The target is a polyketide cyclase / dehydrase and lipid transport protein from the Bacteroidota/Chlorobiota group, possibly a single domain of it.

Target sequence: MTNWEFKHSVYTRAKRKTAWDFLTDMSNQLRMEPGIEDIELDGPFANGTNGRTIAKTHTQEWQLSEVIEGQQFTITGQTPEQELSLSFSWEFEDEGAGTRLTQTIKGSAADISAYQEIFHGMEENAPKQMARLVEELDQPDTI

Starting nanobody, numbered sequentially like the target: QVQLQESGGGLVQPGGSLRLSCAASGTTSSLYVAGWYRQAPGKERELVASIVLPLYFNYAESVEGRFTISRDNVKNTLYLQMNSLKPEDTAMYYCRDFLRGSWGQGTQVTVSS

This is the structural model for those sequences.
């Protein structure tokens, strides 16, 4: 097996633009991830823009793709010798008075089974993180 | 082939702290997808902390808020900072490099009054 995929959806009462502005504001990402010291973008939030995430002892470089304002974006990163590639895609759809948020996580490697316990952890944690995101988005001040 | 050497284990009182280290040798570009496991006598091995690019950290619920995983890019070393240690944290701790499928020999952590 060379590919792995996980998909999860949640509903928020927040308007699509509000949810978009929240998720694409790097200060919110930084606040929600305690192991991260900084996030930098080399340009606008747009296709082909490079970014980096700075933790205490390492820096990750990634790239934005599939950006359609208010609708979707993808972040892709790789290990140094491209042994493992991960992408995190978000889709924003109007649903009723609020928004359906869908995250798709994809992994690619020569032998994806080597990372099975890691991916199991992502499958457990991503829904919890998305539920916490909805709790923040559903605050009266955000709606 | 990557060789992993853990260190930093020992005997500590409840509430104390230890920092485990896992040094990788024999190749470059290791420990980018990596983790710490522990196994106590009579229990199953469990993954207690892991890192995944880009910026995915995962902790077992039993250690969340007390343990912090990190990696030093220059030294090619994985760390586990263990604070507020409890007797139930007593175990042999192992480092794993998922990219190479490598395991360390383990370092014993004993939390006892």
């Amino acid at each position: 097996m060379t590919n792995w995929e996980f998909k999860h959806s949640v509903y928020t009462r927040a308007k699509r633009k509000t949810a978009w502005d929240f998720l694409t504001d790097m200060s919110n990402q930084l606040r929600m991830e305690p192991g991260i010291e900084d996030i930098e973008l080399d340009g606008p939030f747009a296709n082909g823009t490079n970014g980096r995430t700075i933790a205490k002892t390492h820096t990750q470089e990634w790239q934005l793709s599939e950006v359609i304002e208010g609708q979707q974006f993808t972040i892709t990163g790789q290990t140094p010798e491209q042994e493992l590639s991960l992408s995190f895609s978000w889709e924003f759809e109007d649903e009723g008075a609020g928004t359906r948020l869908t995250q798709t996580i994809k992994g690619s490697a020569a032998d994806i089974s080597a990372y099975q316990e890691i991916f199991h952890g992502m499958e457990e944690n991503a829904p919890k993180q998305m539920a916490r995101l909805v709790e923040e988005l559903d605050q009266p001040d955000t709606i | 082939q990557v060789q992993l050497q853990e260190s930093g284990g020992g005997l500590v009182q409840p509430g104390g702290s230890l920092r485990l280290s896992c040094a990788a040798s024999g190749t470059t570009s290791s420990l980018y997808v990596a983790g710490w496991y522990r196994q106590a006598p009579g229990k199953e091995r469990e993954l207690v902390a892991s890192i995944v690019l880009p910026l995915y950290f995962n902790y077992a619920e039993s250690v969340e808020g007390r343990f912090t995983i990190s990696r030093d890019n220059v030294k090619n070393t994985l760390y586990l900072q263990m604070n507020s240690l409890k007797p139930e944290d007593t175990a042999m701790y192992y480092c794993r490099d998922f990219l190479r499928g490598s395991w360390g020999q383990g370092t014993q952590v004993t939390v006892s009054s």

All structures and outcomes here are model predictions, and none comes from an experiment.

What does Y32->S do in the binder's CDR1? The modelled interaction gets much weaker, so the starting design remains the baseline. Y32 rests against the target's P80, whereas the serine candidate cannot be placed with confidence. Serine is probably too small and polar to cover the proline ring.

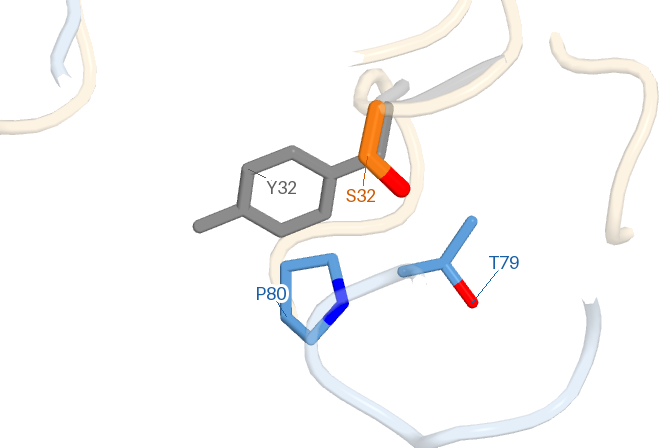
Y32->S near target T79 and P80, with the old side chain gray, the new one orange and target residues blue. Only one of the repeated predictions is pictured each time, with dashes for its possible hydrogen bonds; the text counts only contacts that most of the models share.

How does the neighbouring edit, V33->Y, fare? By the model, it is far less likely to bind. V33 fits against a hydrophobic patch formed by target L84, Y115 and I118. With tyrosine no reliable pose emerges, which suggests too little room for a large ring.

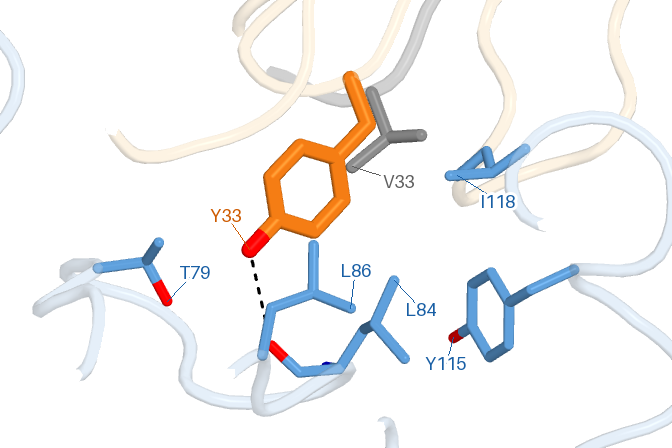
V33->Y with target T79, L84, L86, Y115 and I118.

What happens when L55->V in CDR2 accompanies F98->R in CDR3? The modelled interaction weakens sharply. In the baseline, L55 only grazes target T53 and Q60, while F98 lies against target Y115 and I118. The candidate has no dependable pose. Putting a charge on that hydrophobic surface is a plausible cause, but the paired edits cannot be separated.

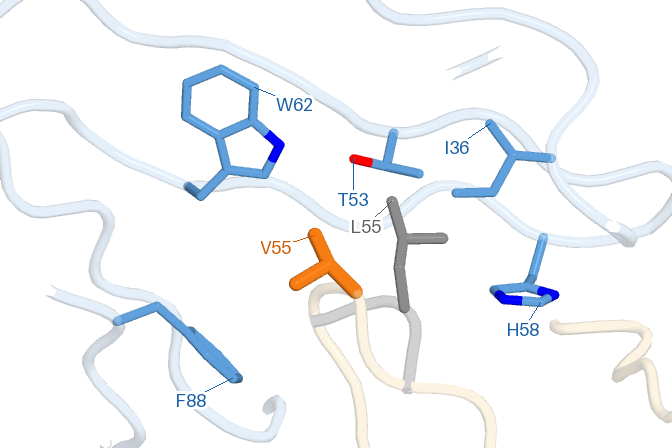
L55->V with target I36, T53, H58, W62 and F88.

What about F98->L by itself? This candidate is much less likely to bind, by the model, and its placement is uncertain. Leucine is still hydrophobic, so the target's Y115 and I118 seem to need the broad, flat face of a ring as well.

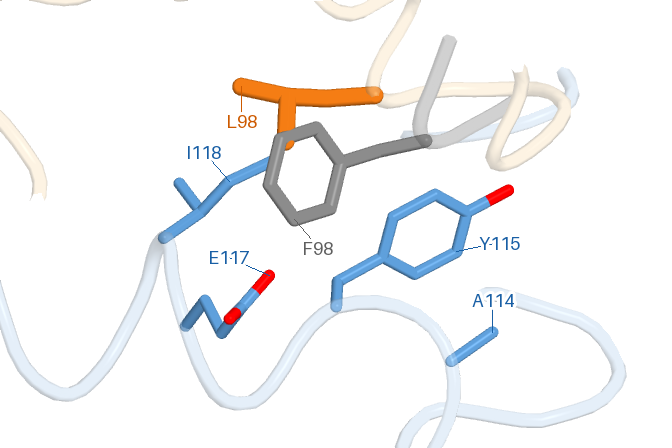
F98->L with target A114, Y115, E117 and I118.

Where does Y32->L leave the design? The modelled interaction is about unchanged, and the baseline keeps its tyrosine. Leucine sits on target P80 just as tyrosine does. Set beside the serine result, this suggests that nonpolar bulk matters here and aromaticity is optional.

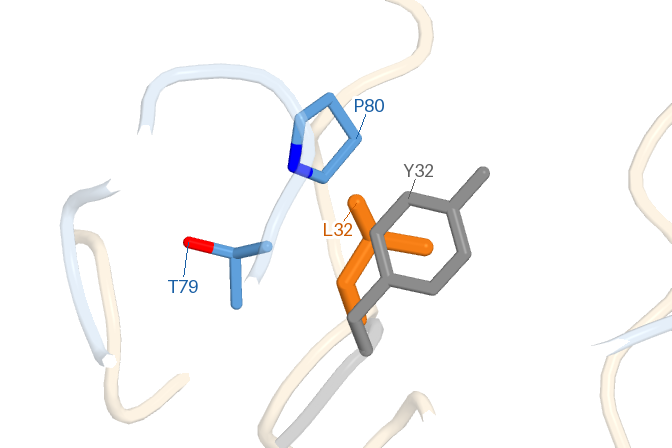
Y32->L with target T79 and P80.

What is the effect of F98->Y? The modelled interaction gets weaker. The ring still meets target Y115 and I118, and now also touches and hydrogen-bonds to target E117, while binder F57 loses contact with target H58. The new bond may not repay the cost of drawing a hydroxyl out of water.

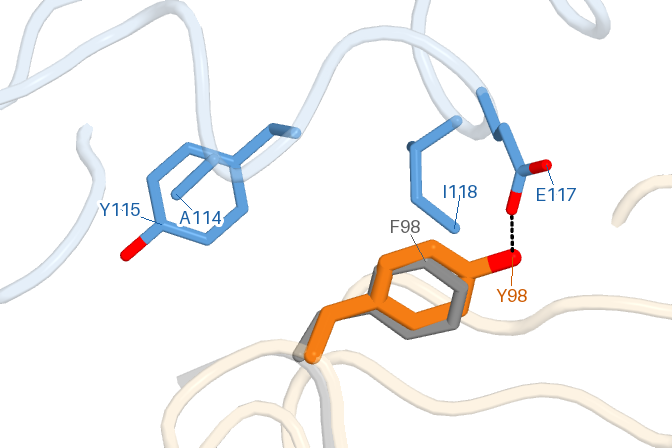
F98->Y with target A114, Y115, E117 and I118.

How do Y32->F and N58->R, in CDR1 and CDR2, perform together? The model rates the candidate less likely to bind. Phenylalanine stays on target P80, but arginine merely leans on target N125, to which asparagine donates or accepts a hydrogen bond. Binder Y56 also loses its bond to the target's G121 backbone, though it reaches target F88. These lost bonds may outweigh the added packing, but neither edit is tested alone.

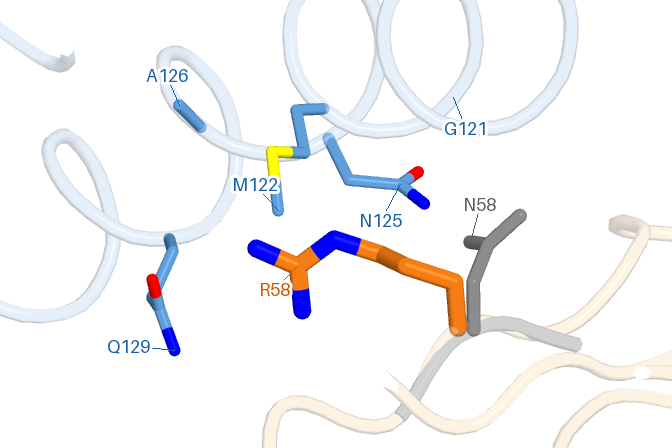
N58->R with target G121, M122, N125, A126 and Q129.

What follows from R100->P in CDR3? A weaker modelled interaction results. Arginine forms salt bridges with the target's E81 and E83, whereas proline makes no lasting contact, and binder V33 slips off target L84. Losing the positive charge beside this acidic loop probably hurts, and proline may also constrain the backbone.

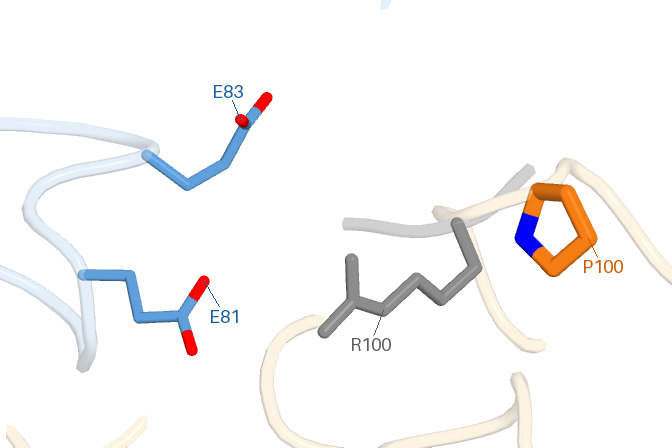
R100->P with target E81 and E83.

How does the model judge L53->G in CDR2? It finds binding less likely. Leucine packs against target Q60, while glycine only brushes target H58. Binder Y32 picks up a hydrogen bond to Q60, but binder V33 and F57 part from target L84 and H58. The leucine probably both fills space and helps hold the loop in position.

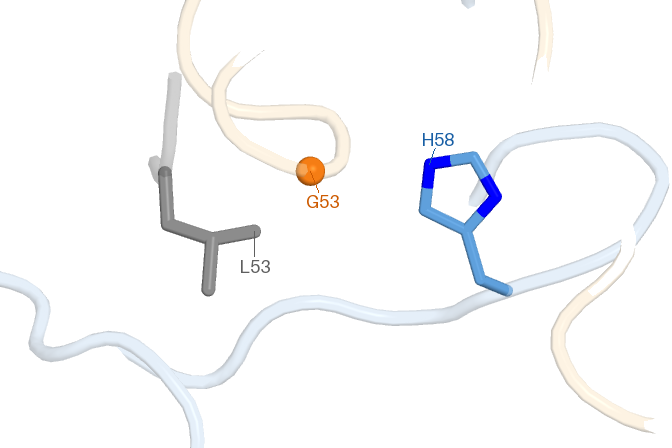
L53->G near target H58, with the old binder laid onto the new pose.

And F98->G? The modelled interaction becomes far weaker. Glycine leaves no side chain to cover target Y115 and I118, and the model finds no convincing arrangement for the complex. This supports reading the phenylalanine as an anchor.

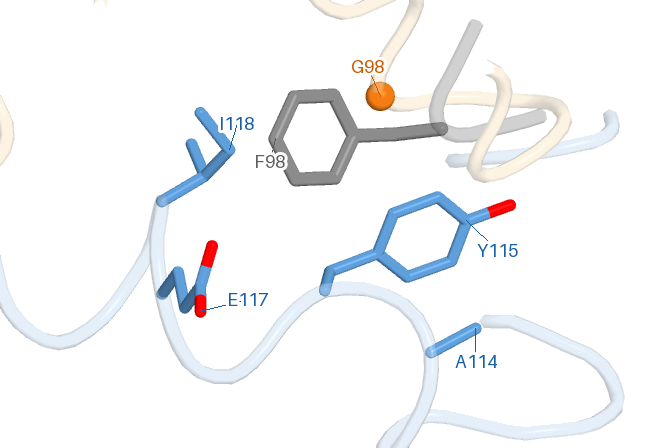
F98->G with target A114, Y115, E117 and I118.

What comes of L99->I in CDR3? The modelled interaction gets stronger, and this candidate becomes the baseline. Leucine touches target T79 and Y115, whereas isoleucine settles against target E83. Elsewhere, binder V52 reaches target L84 and binder P54 forms a backbone hydrogen bond with target E61, while binder Y56 and R71 give up hydrogen bonds. Isoleucine's branching close to the backbone may reseat the loop, though these mixed changes offer no single explanation.

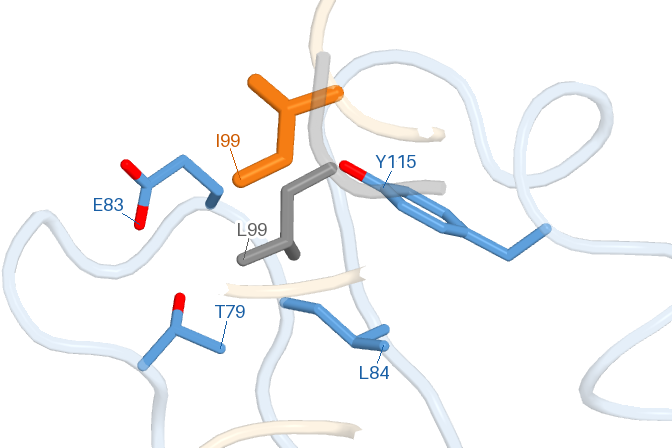
L99->I with target T79, E83, L84 and Y115.

How does F98->Y behave with I99 beside it? Once again the design is less likely to bind, by the model. Tyrosine keeps the packing on target Y115 and I118, this time without bonding to target E117, and binder L47 loses touch with that glutamate. The hydroxyl appears to be a burden in both settings.

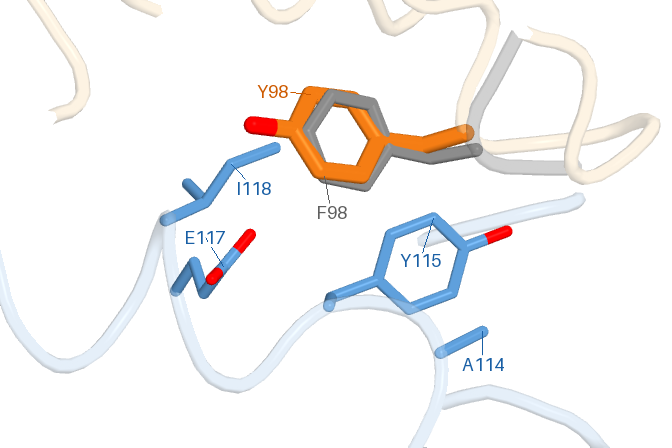
F98->Y in the I99 design, with target A114, Y115, E117 and I118.

What do V52->L in CDR2 and I99->R do as a pair? They weaken the modelled interaction greatly. Baseline V52 nestles against target L84 and L86, and I99 against target E83, but the candidate yields no trustworthy pose. Leucine may crowd its site, or arginine may fit poorly despite the nearby acid. Either edit could be responsible.

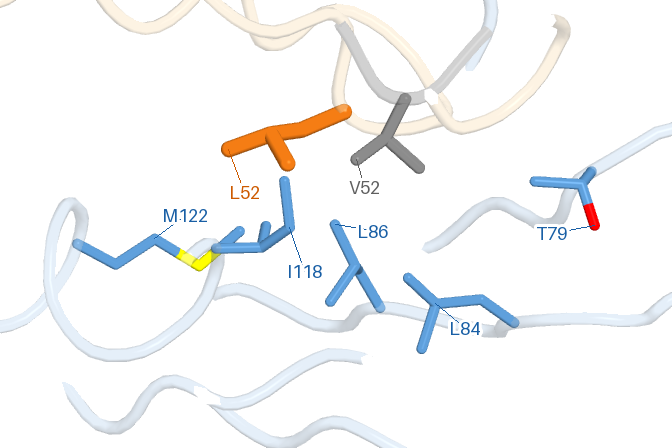
V52->L with target T79, L84, L86, I118 and M122, the candidate laid onto the earlier design's pose.

What does I99->T bring? The candidate is about as likely to bind, by the model, and isoleucine stays in the baseline. Threonine keeps the contact with target E83 and adds a hydrogen bond to target Y115. The pose shifts, trading some contacts for others, and binder V33 and V52 leave target L84. Threonine branches as isoleucine does, so shape may matter more here than hydrophobicity.

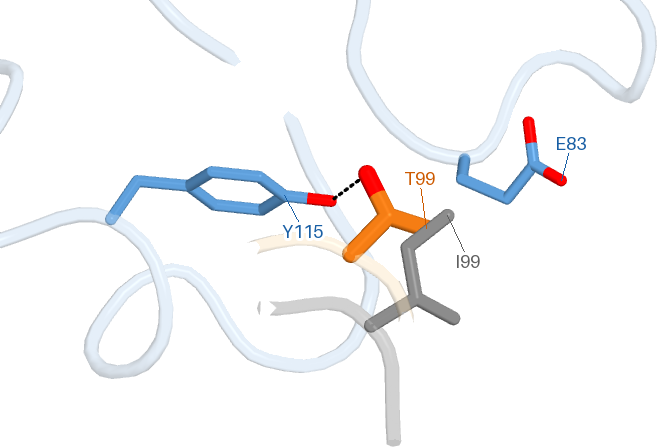
I99->T with target E83 and Y115.

How does the CDR2 combination of S50->R and Y56->L turn out? Its modelled interaction is much weaker. Serine scarcely reaches target I118, whereas arginine packs there and forms a salt bridge with target E117. Leucine keeps tyrosine's contact with target M122 and adds target F88. However, the binder moves, and its V33, L47 and V52 lose target Y115, E117 and L84, respectively. The new contacts may come at the expense of the overall fit, with neither edit clearly to blame.

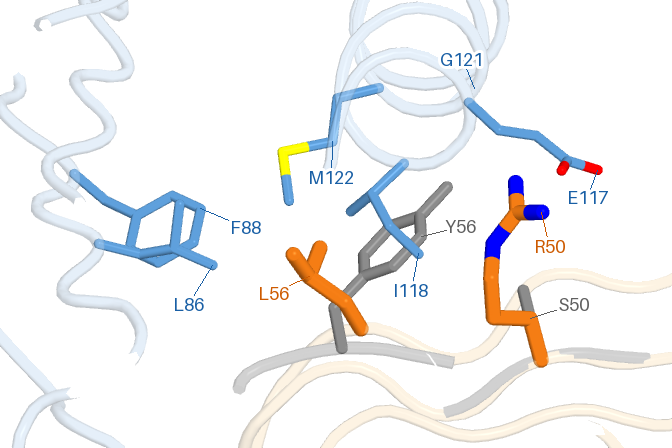
Y56->L and S50->R with target L86, F88, E117, I118, G121 and M122, the old binder laid onto the new pose.

What happens with S30->G in CDR1 plus P54->D in CDR2? By the model, binding becomes more likely, so both edits enter the baseline. Position 30 has no stable target contact either way. At position 54, proline's contacts with target E61 give way to aspartate packing on target I36 and hydrogen-bonding to target H58. The pose changes, bringing binder L53 against target Q60, Q78 and T79. Aspartate suits a histidine partner, and both edits could loosen their loops, so credit cannot go to either alone.

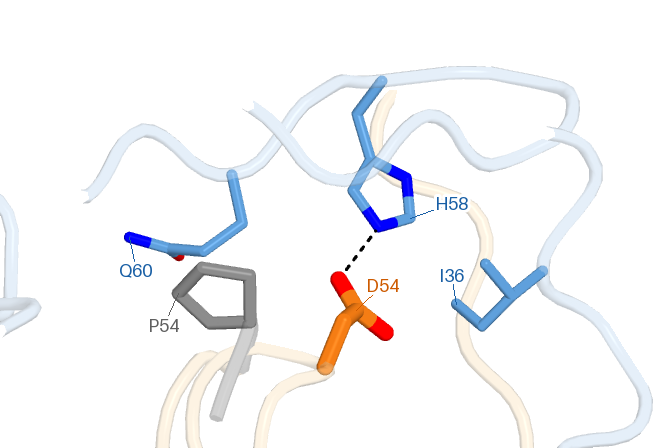
P54->D with target I36, H58 and Q60, the old binder laid onto the new pose.

What is the result of Y56->W? The modelled interaction strengthens, and the edit is kept. In the current baseline, tyrosine packs on target F88 and M122 and hydrogen-bonds to target Q129 and the A126 backbone. Tryptophan gives up those bonds but spreads across target F88, I105, M122, N125, A126 and Q129. Its larger ring system probably fills this space between strands and helix more completely.

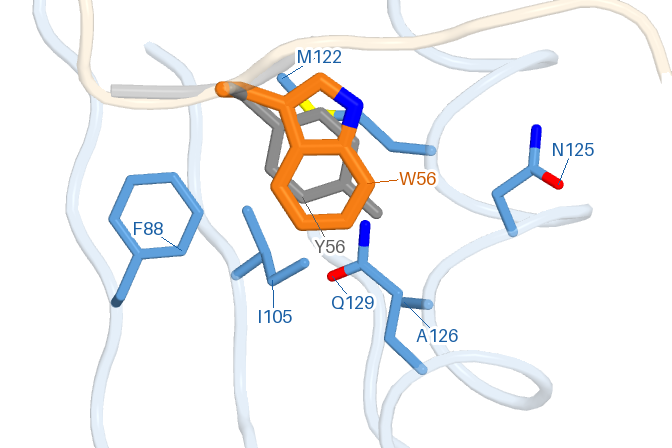
Y56->W with target F88, I105, M122, N125, A126 and Q129.

Which design is best overall? It is this last candidate, carrying S30->G, P54->D, Y56->W and L99->I. By the model it is far more likely to bind than the starting nanobody, and its interface is predicted with confidence.

Final sequence: QVQLQESGGGLVQPGGSLRLSCAASGTTSGLYVAGWYRQAPGKERELVASIVLDLWFNYAESVEGRFTISRDNVKNTLYLQMNSLKPEDTAMYYCRDFIRGSWGQGTQVTVSS

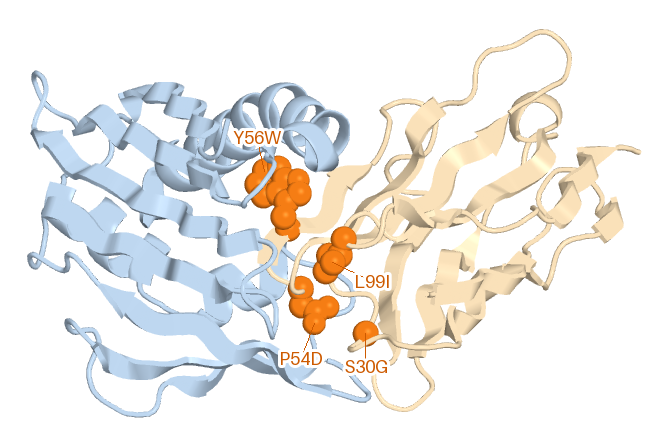
The final complex, with the target pale blue, the binder pale orange and side chains that differ from the start as orange spheres.

So what does this target want from a binder? The predictions favor well-fitted hydrophobic side chains: phenylalanine at binder position 98 on target Y115 and I118, compact valines at 33 and 52 by target L84, L86 and I118, and tryptophan at 56 between target F88 and M122. They also favor tyrosine or leucine at 32 on target P80, leucine at 53 along target Q60 and T79, and isoleucine or threonine at 99 beside target E83.

Among polar residues, they favor keeping binder R100 near the target's acidic loop. The best model also pairs binder D54 with target H58, binder N58 with target N125, and binder Y37 and R96 with target E117, though those contacts are not tested individually.

The predictions argue against shrinking positions 32 or 53 to tiny residues, putting a large ring at 33, placing proline at 100, or replacing F98, even with tyrosine. An added hydrogen bond or salt bridge does not by itself improve predicted binding, especially when packing is lost elsewhere.